# Reshaping an antibody against a bacterial iron transport protein

The starting design is an antibody Fv of 229 residues, made of a heavy and a light variable domain, and the model cannot say with confidence how it sits on its target, a bacterial protein implicated in iron transport. Every structure and binding outcome described here is computed, not measured.

Target: MDDFDKDANKILEQLSHFFENFWADTDVDLFEDCLIVILPDGLQYLINKHGPTHQIWISSPFTGGHHFKQKQDTWIHTRTNEQLEHFLQHEKNNHAS

Starting design: VH: EVQLVQSGRGLVRPGGSLRLSCAASGFTFSDYYMSWVRQGPGMGLEWVSTISVYEGSIYYVDSVKGRFTISRDNSKDTLFLHMTSLRAEDTAVYYCAKDLSKYTSGYGWDSWGQGTLVTVSS VL: DIVMTQSPSTLSASVGDRVTITCRASQSGNRKLAWYQQKPGKAPKLLMYKVSNLHTGVPSRFSGSGSGTEFTLTISSLQTDDFATYYCQKYHQGIYTFGPGTKVEIK

Computed backbone of the complex, before any changes:
Amino acid sequence: MDDFDKDANKILEQLSHFFENFWADTDVDLFEDCLIVILPDGLQYLINKHGPTHQIWISSPFTGGHHFKQKQDTWIHTRTNEQLEHFLQHEKNNHAS
Amino acid sequence: EVQLVQSGRGLVRPGGSLRLSCAASGFTFSDYYMSWVRQGPGMGLEWVSTISVYEGSIYYVDSVKGRFTISRDNSKDTLFLHMTSLRAEDTAVYYCAKDLSKYTSGYGWDSWGQGTLVTVSS
Amino acid sequence: DIVMTQSPSTLSASVGDRVTITCRASQSGNRKLAWYQQKPGKAPKLLMYKVSNLHTGVPSRFSGSGSGTEFTLTISSLQTDDFATYYCQKYHQGIYTFGPGTKVEIK
Repeated sequence: MDDFDKDANKILEQLSHFFENFWADTDVDLFEDCLIVILPDGLQYLINKHGPTHQIWISSPFTGGHHFKQKQDTWIHTRTNEQLEHFLQHEKNNHAS
Repeated sequence: EVQLVQSGRGLVRPGGSLRLSCAASGFTFSDYYMSWVRQGPGMGLEWVSTISVYEGSIYYVDSVKGRFTISRDNSKDTLFLHMTSLRAEDTAVYYCAKDLSKYTSGYGWDSWGQGTLVTVSS
Repeated sequence: DIVMTQSPSTLSASVGDRVTITCRASQSGNRKLAWYQQKPGKAPKLLMYKVSNLHTGVPSRFSGSGSGTEFTLTISSLQTDDFATYYCQKYHQGIYTFGPGTKVEIK
């Protein structure tokens, strides 16, 4: 397993725990290369490893597509430079209620 | 064929220490979360601890925090439980168990070791 | 932390009976709920996962259902091999909690 796969698997694991706390009855399924989150109202997040670019891609049902690249110990949004953790908290604050 | 082969039984005095091992074969050990589950004499099942694929996430039941340490050696396909400050209530059969799904936990354990009896008695 | 209960604690039944075991969680959450069968002196055997998914090799007479805080395991026609103790297990945020178990005995 190369360094990207190892680090990306760790992030997908952490995201699965984060989304389990989003809403009651959220269905969170982690597979080898992706994480699928089905919200109680049927909306979905899809998070996947994108091997060719060494990125984590997040499809939000509320805010669309987001791509994160690794900089040392952190993951940074490729367009906005927002840290992944900060992005997730905003998604939760704005859309989880 | 998935196999989990555990270390032999242990007899320890209260306050003592013991290290359990669980050797895995028949699957890619490093792809799966591994867990320890115990069962006291005549008692139900109690989850003890879980470790992620790279030791990035480690969880314990409250009653063993600070006393038990779960670890794994992916180069030897082996899971460990290091137990210290043992108490009479830790007396149980300890099972190692493999998560059903790769890279995650929470779905359940589809393969179990044969169990290791740990007796904590003066 | 989630507390799990099971009812009944002991059930006497005959071969051919329809058996239902209920498991209740102290709070609503995800659908990561599993059922196990255990016979004396043996490690537990996974029956069901994610509430209603039958694990590979488990007979189709076993089924699971439920939502929110209440979940059931049903054996449609009890067989001699089914006399055992059954545990539910709930996962939440890295923590697993077993129910206390339901012993199914021959009548």

Residues are numbered sequentially along each chain, not by an antibody scheme. Each round makes its swaps in the working design, the best found so far.

## Around the binding loops

In round 1, heavy S57→K, within the second heavy loop (CDR-H2), is predicted to disfavor binding. A small hydroxyl side chain gives way to a long, positive one. Neither version docks reliably, so contacts cannot explain the loss, and serine stays.

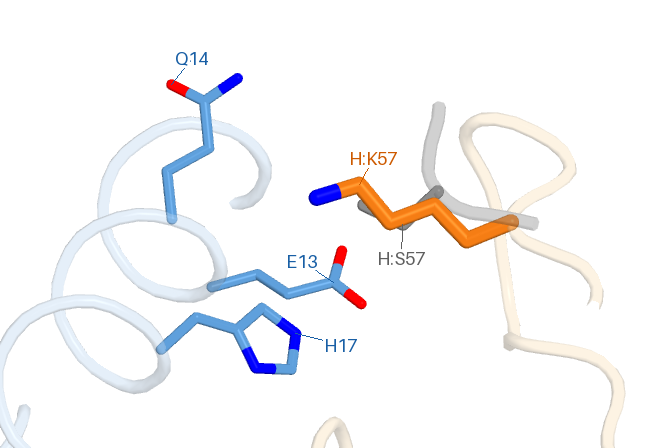
Heavy S57→K is shown with the old side chain in gray, the new one in orange, and target E13, Q14 and H17 in blue. In every panel, a dashed line is a polar contact in that particular model; a bond that most other predictions lack is treated as absent in the text.

In round 2, the heavy Y33→G + heavy S57→L variant, modelled with the target, appears to be a weaker binder. It removes an aromatic ring from CDR-H1 and adds a hydrophobic side chain to CDR-H2. Placement remains uncertain, and neither swap can be blamed alone. Both are dropped.

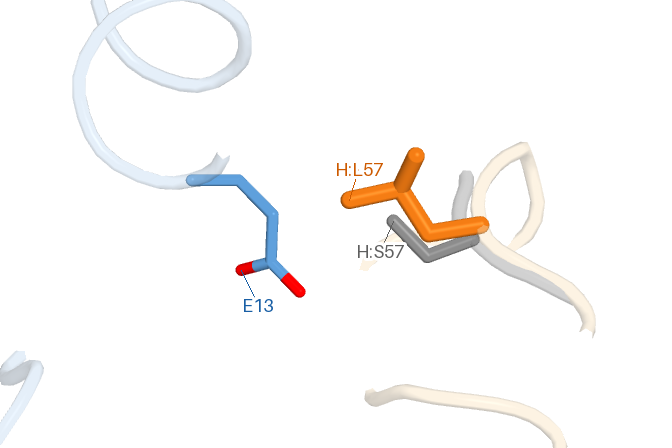
Heavy S57→L is shown with target E13, the old binder laid onto the new pose.

In round 3, the model says heavy T104→R + light S28→K weakens the interface. The swaps add positive charge to CDR-H3 and CDR-L1, which might seem to suit an acidic target. No dependable binding arrangement emerges to show why the pair fares worse, and it is discarded.

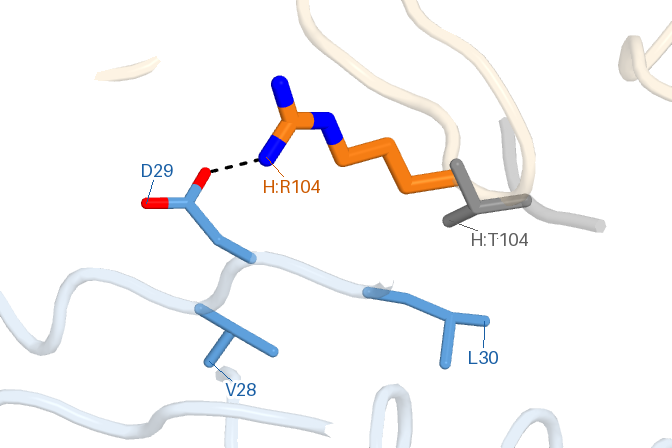
Heavy T104→R is shown with target V28, D29 and L30.

Round 4 assesses heavy S52→N + light Y91→T, and the binder is predicted to underperform the working design. CDR-H2 gains an amide while CDR-L3 loses a ring. The complex is too uncertain to interpret before or after, and neither swap is kept.

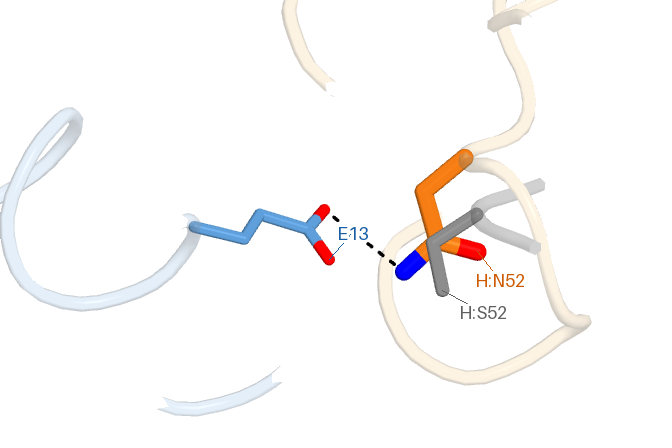
Heavy S52→N is shown with target E13.

In round 5, light K50→L, within CDR-L2, is expected to disfavor binding. Leucine offers hydrocarbon bulk without lysine's charge. Again there are no trustworthy contacts to compare, and lysine stays.

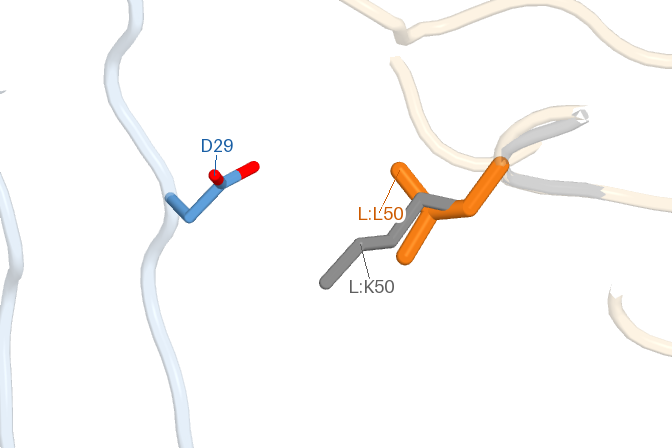
Light K50→L is shown with target D29, the old binder laid onto the new pose.

In round 6, the modelled light G29→M + light K32→Y variant seems to bind more weakly. CDR-L1 trades a flexible glycine and a positive charge for bulky neutral residues. The antibody still has no settled position, leaving the cause open, and the starting design remains the working design.

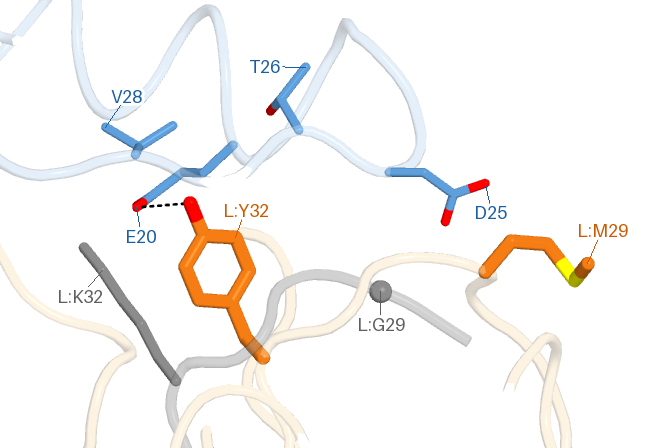
Light G29→M + light K32→Y is shown with target E20, D25, T26 and V28.

## The heavy loops and the target's helix and strand

In round 7, the model says heavy S57→I + heavy Y103→R strengthens the interface. The antibody now takes up a definite position. Heavy I57 rests against E13 and H17 on a target helix, while heavy R103, in CDR-H3, grazes target M1, N9, E13 and L30. Isoleucine plausibly supplies a snug nonpolar surface, and arginine may suit the acidic surroundings, although this round cannot divide the credit. Both swaps enter the working design.

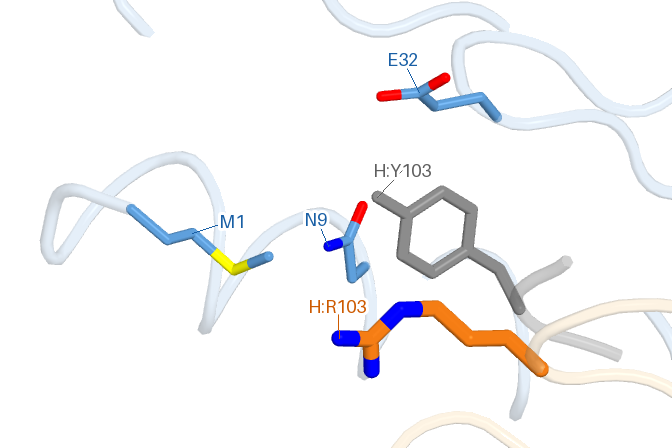
Heavy Y103→R is shown with target M1, N9 and E32.

Round 8 assesses heavy Y33→H, and the binder is predicted to fall far below the working design. The tyrosine hydrogen-bonds to target E13 and H17 and also lies against E13. With histidine, the antibody can no longer be placed reliably. The shorter side chain probably cannot reach the partners that tyrosine's hydroxyl does, so tyrosine stays.

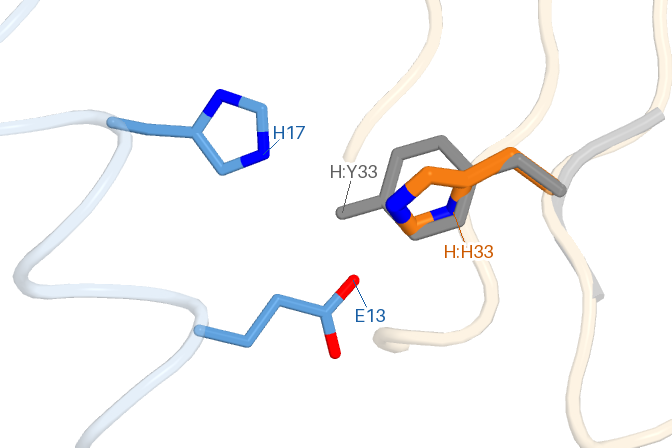
Heavy Y33→H is shown with target E13 and H17, the variant laid onto the earlier design's pose.

In round 9, heavy Y107→L, within CDR-H3, is predicted to disfavor binding. Tyrosine forms a hydrogen bond to D29 on a target strand, whereas leucine only brushes that residue. Its side chain has no donor to offer a carboxylate, which likely explains the loss. The swap is rejected.

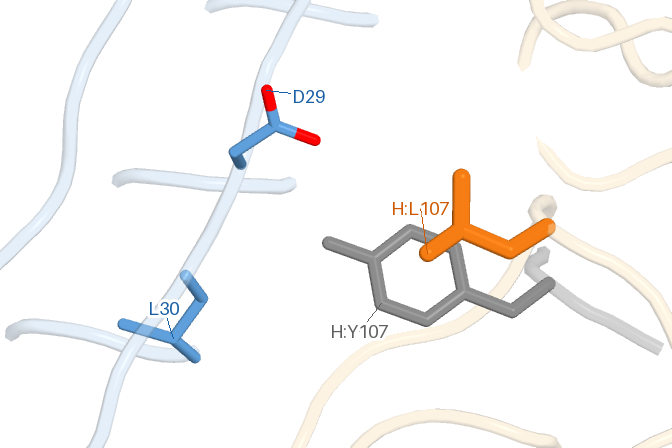
Heavy Y107→L is shown with target D29 and L30.

In round 10, the heavy Y33→Q + heavy Y54→T variant, modelled in the complex, looks like a much weaker binder. Both rings lie against target E13 beforehand, with heavy Y33 also supplying its hydrogen bonds. Without them the docking becomes uncertain. Round 8 suggests that losing heavy Y33 could be enough, so the cost at heavy 54 is unknown. Both tyrosines stay.

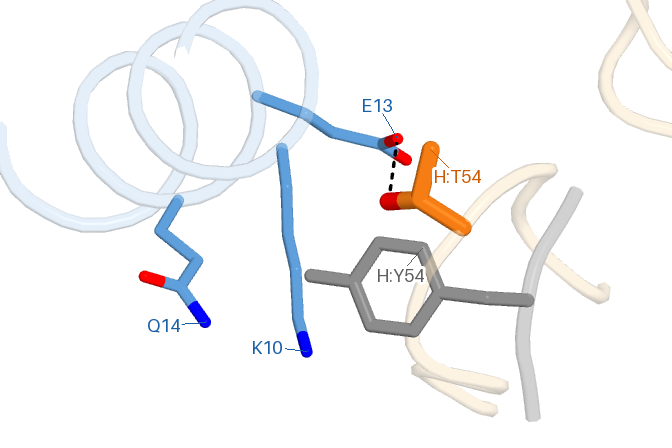
Heavy Y54→T is shown with target K10, E13 and Q14.

In round 11, the model says heavy I57→T weakens the interface. Isoleucine's close contact with target E13 and H17 shrinks to a glancing touch on H17. Both side chains branch near the backbone, but threonine is smaller and more polar, which suggests that nonpolar bulk matters here. Isoleucine is retained.

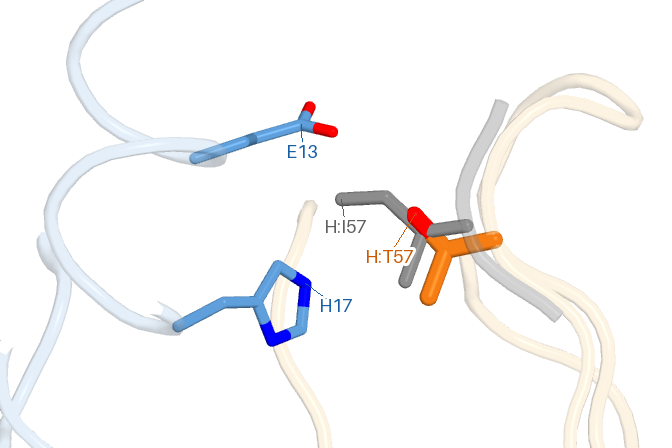
Heavy I57→T is shown with target E13 and H17.

Round 12 assesses heavy V53→T + heavy T104→S, and the binder is predicted to outperform the working design. Where valine only skims target E13, heavy T53 presses against it and forms a hydrogen bond. Heavy S104 leans on target L30 as its predecessor does, and heavy Y54 gains a hydrogen bond to target Q14. Adding a hydroxyl while keeping valine's shape is an appealing explanation, but neither swap is tested alone. Both are carried forward.

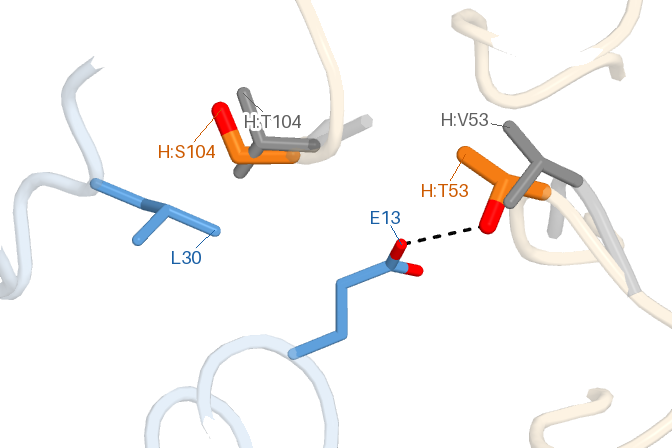
Heavy V53→T + heavy T104→S is shown with target E13 and L30.

In round 13, heavy T53→N, within CDR-H2, is expected to disfavor binding strongly. Threonine's bond and close fit to target E13 give way to a complex with no reliable arrangement. Asparagine can also donate hydrogen bonds, so the site seems to need a particular shape and reach as well as polarity. Threonine stays.

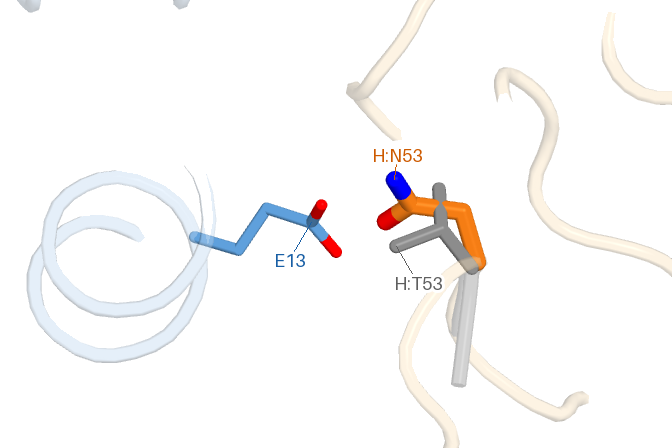
Heavy T53→N is shown with target E13, the variant laid onto the earlier design's pose.

## The flanks: CDR-L1 and CDR-H2

In round 14, the modelled light N30→T variant seems about equal to the working design as a binder. Asparagine lightly touches target T26 and D27, while threonine settles against target D25. Meanwhile, light R31 loses a backbone hydrogen bond to target D27. The gain and loss may cancel, and the swap is not adopted.

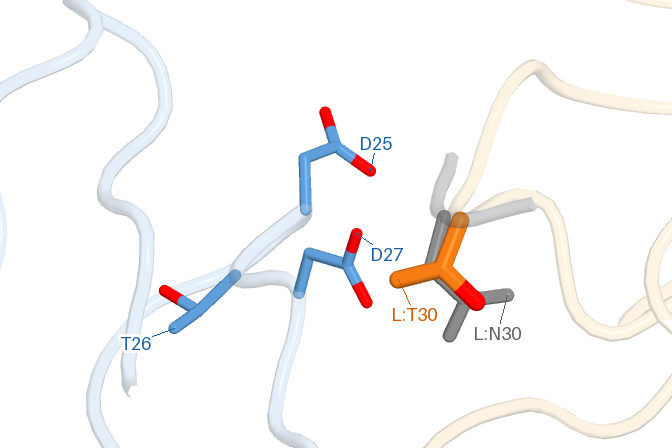
Light N30→T is shown with target D25, T26 and D27.

In round 15, the model says heavy G56→D strengthens the interface. Glycine makes no lasting contact, whereas aspartate lies against target K10 and hydrogen-bonds to target Q14. Its negative charge may suit the lysine, although no salt bridge is predicted.

The neighbors adjust as well. Heavy Y54 gains close contact with target K6, N9 and E13 but gives up its hydrogen bond to target Q14. Heavy Y33 loses its packing against target H17, as does heavy T53 against target E13. The gains apparently outweigh these losses, and the swap is kept.

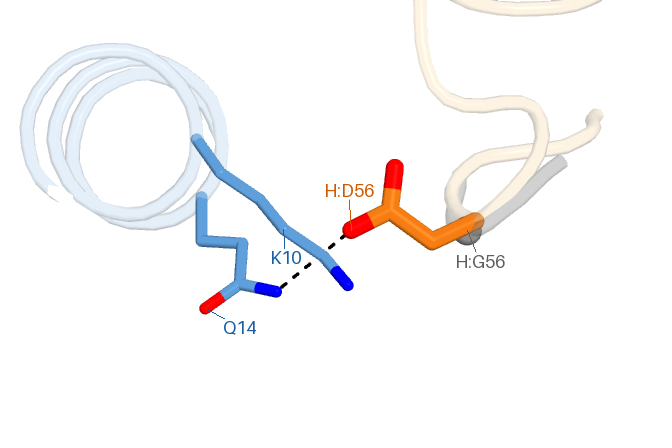
Heavy G56→D is shown with target K10 and Q14.

## The whole interface

The best design carries heavy V53→T + heavy G56→D + heavy S57→I + heavy Y103→R + heavy T104→S. It is predicted to bind far better than the starting design, though confidence in its interface is only moderate.

Final design: VH: EVQLVQSGRGLVRPGGSLRLSCAASGFTFSDYYMSWVRQGPGMGLEWVSTISTYEDIIYYVDSVKGRFTISRDNSKDTLFLHMTSLRAEDTAVYYCAKDLSKRSSGYGWDSWGQGTLVTVSS VL: DIVMTQSPSTLSASVGDRVTITCRASQSGNRKLAWYQQKPGKAPKLLMYKVSNLHTGVPSRFSGSGSGTEFTLTISSLQTDDFATYYCQKYHQGIYTFGPGTKVEIK

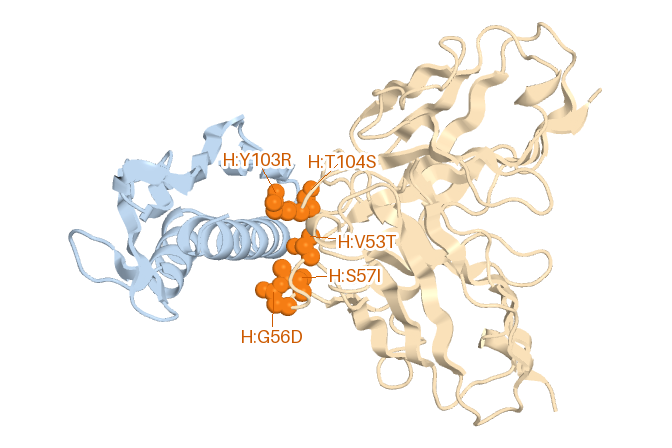
The whole final complex is shown with the target in pale blue, the binder in pale orange, and the side chains that differ from the start as orange spheres.

Along the target helix, the predictions favor well-placed hydroxyls supported by close packing. Heavy Y33 hydrogen-bonds to target E13 and H17, heavy T53 to target E13, and heavy Y59 to target H17 and N21. The ring of heavy Y54 covers target K6, N9, K10 and E13. Aspartate is favored at heavy 56, beside target K10 and Q14, and nonpolar isoleucine at heavy 57, which now rests on target Q14 and H17.

Around the target strand and nearby acidic residues, the predictions favor hydrogen-bond donors and positive charges with specific partners. Heavy Y107 bonds to target D29 and light Y91 to target E20. Salt bridges join heavy R103 to target E32, light K32 to target E20, and light K50 to target D29. Small heavy S104 fits against target L30, while light G29 and R31 make backbone hydrogen bonds to target D25 and D27, respectively. Most of these contacts are not tested individually.

The predictions argue most strongly against replacing heavy Y33 or putting asparagine at heavy 53. They also disfavor leucine at heavy 107 or light 50, and threonine or lysine at heavy 57. Although the target is acidic overall, they favor matching each side chain to its local partners over simply adding positive charge.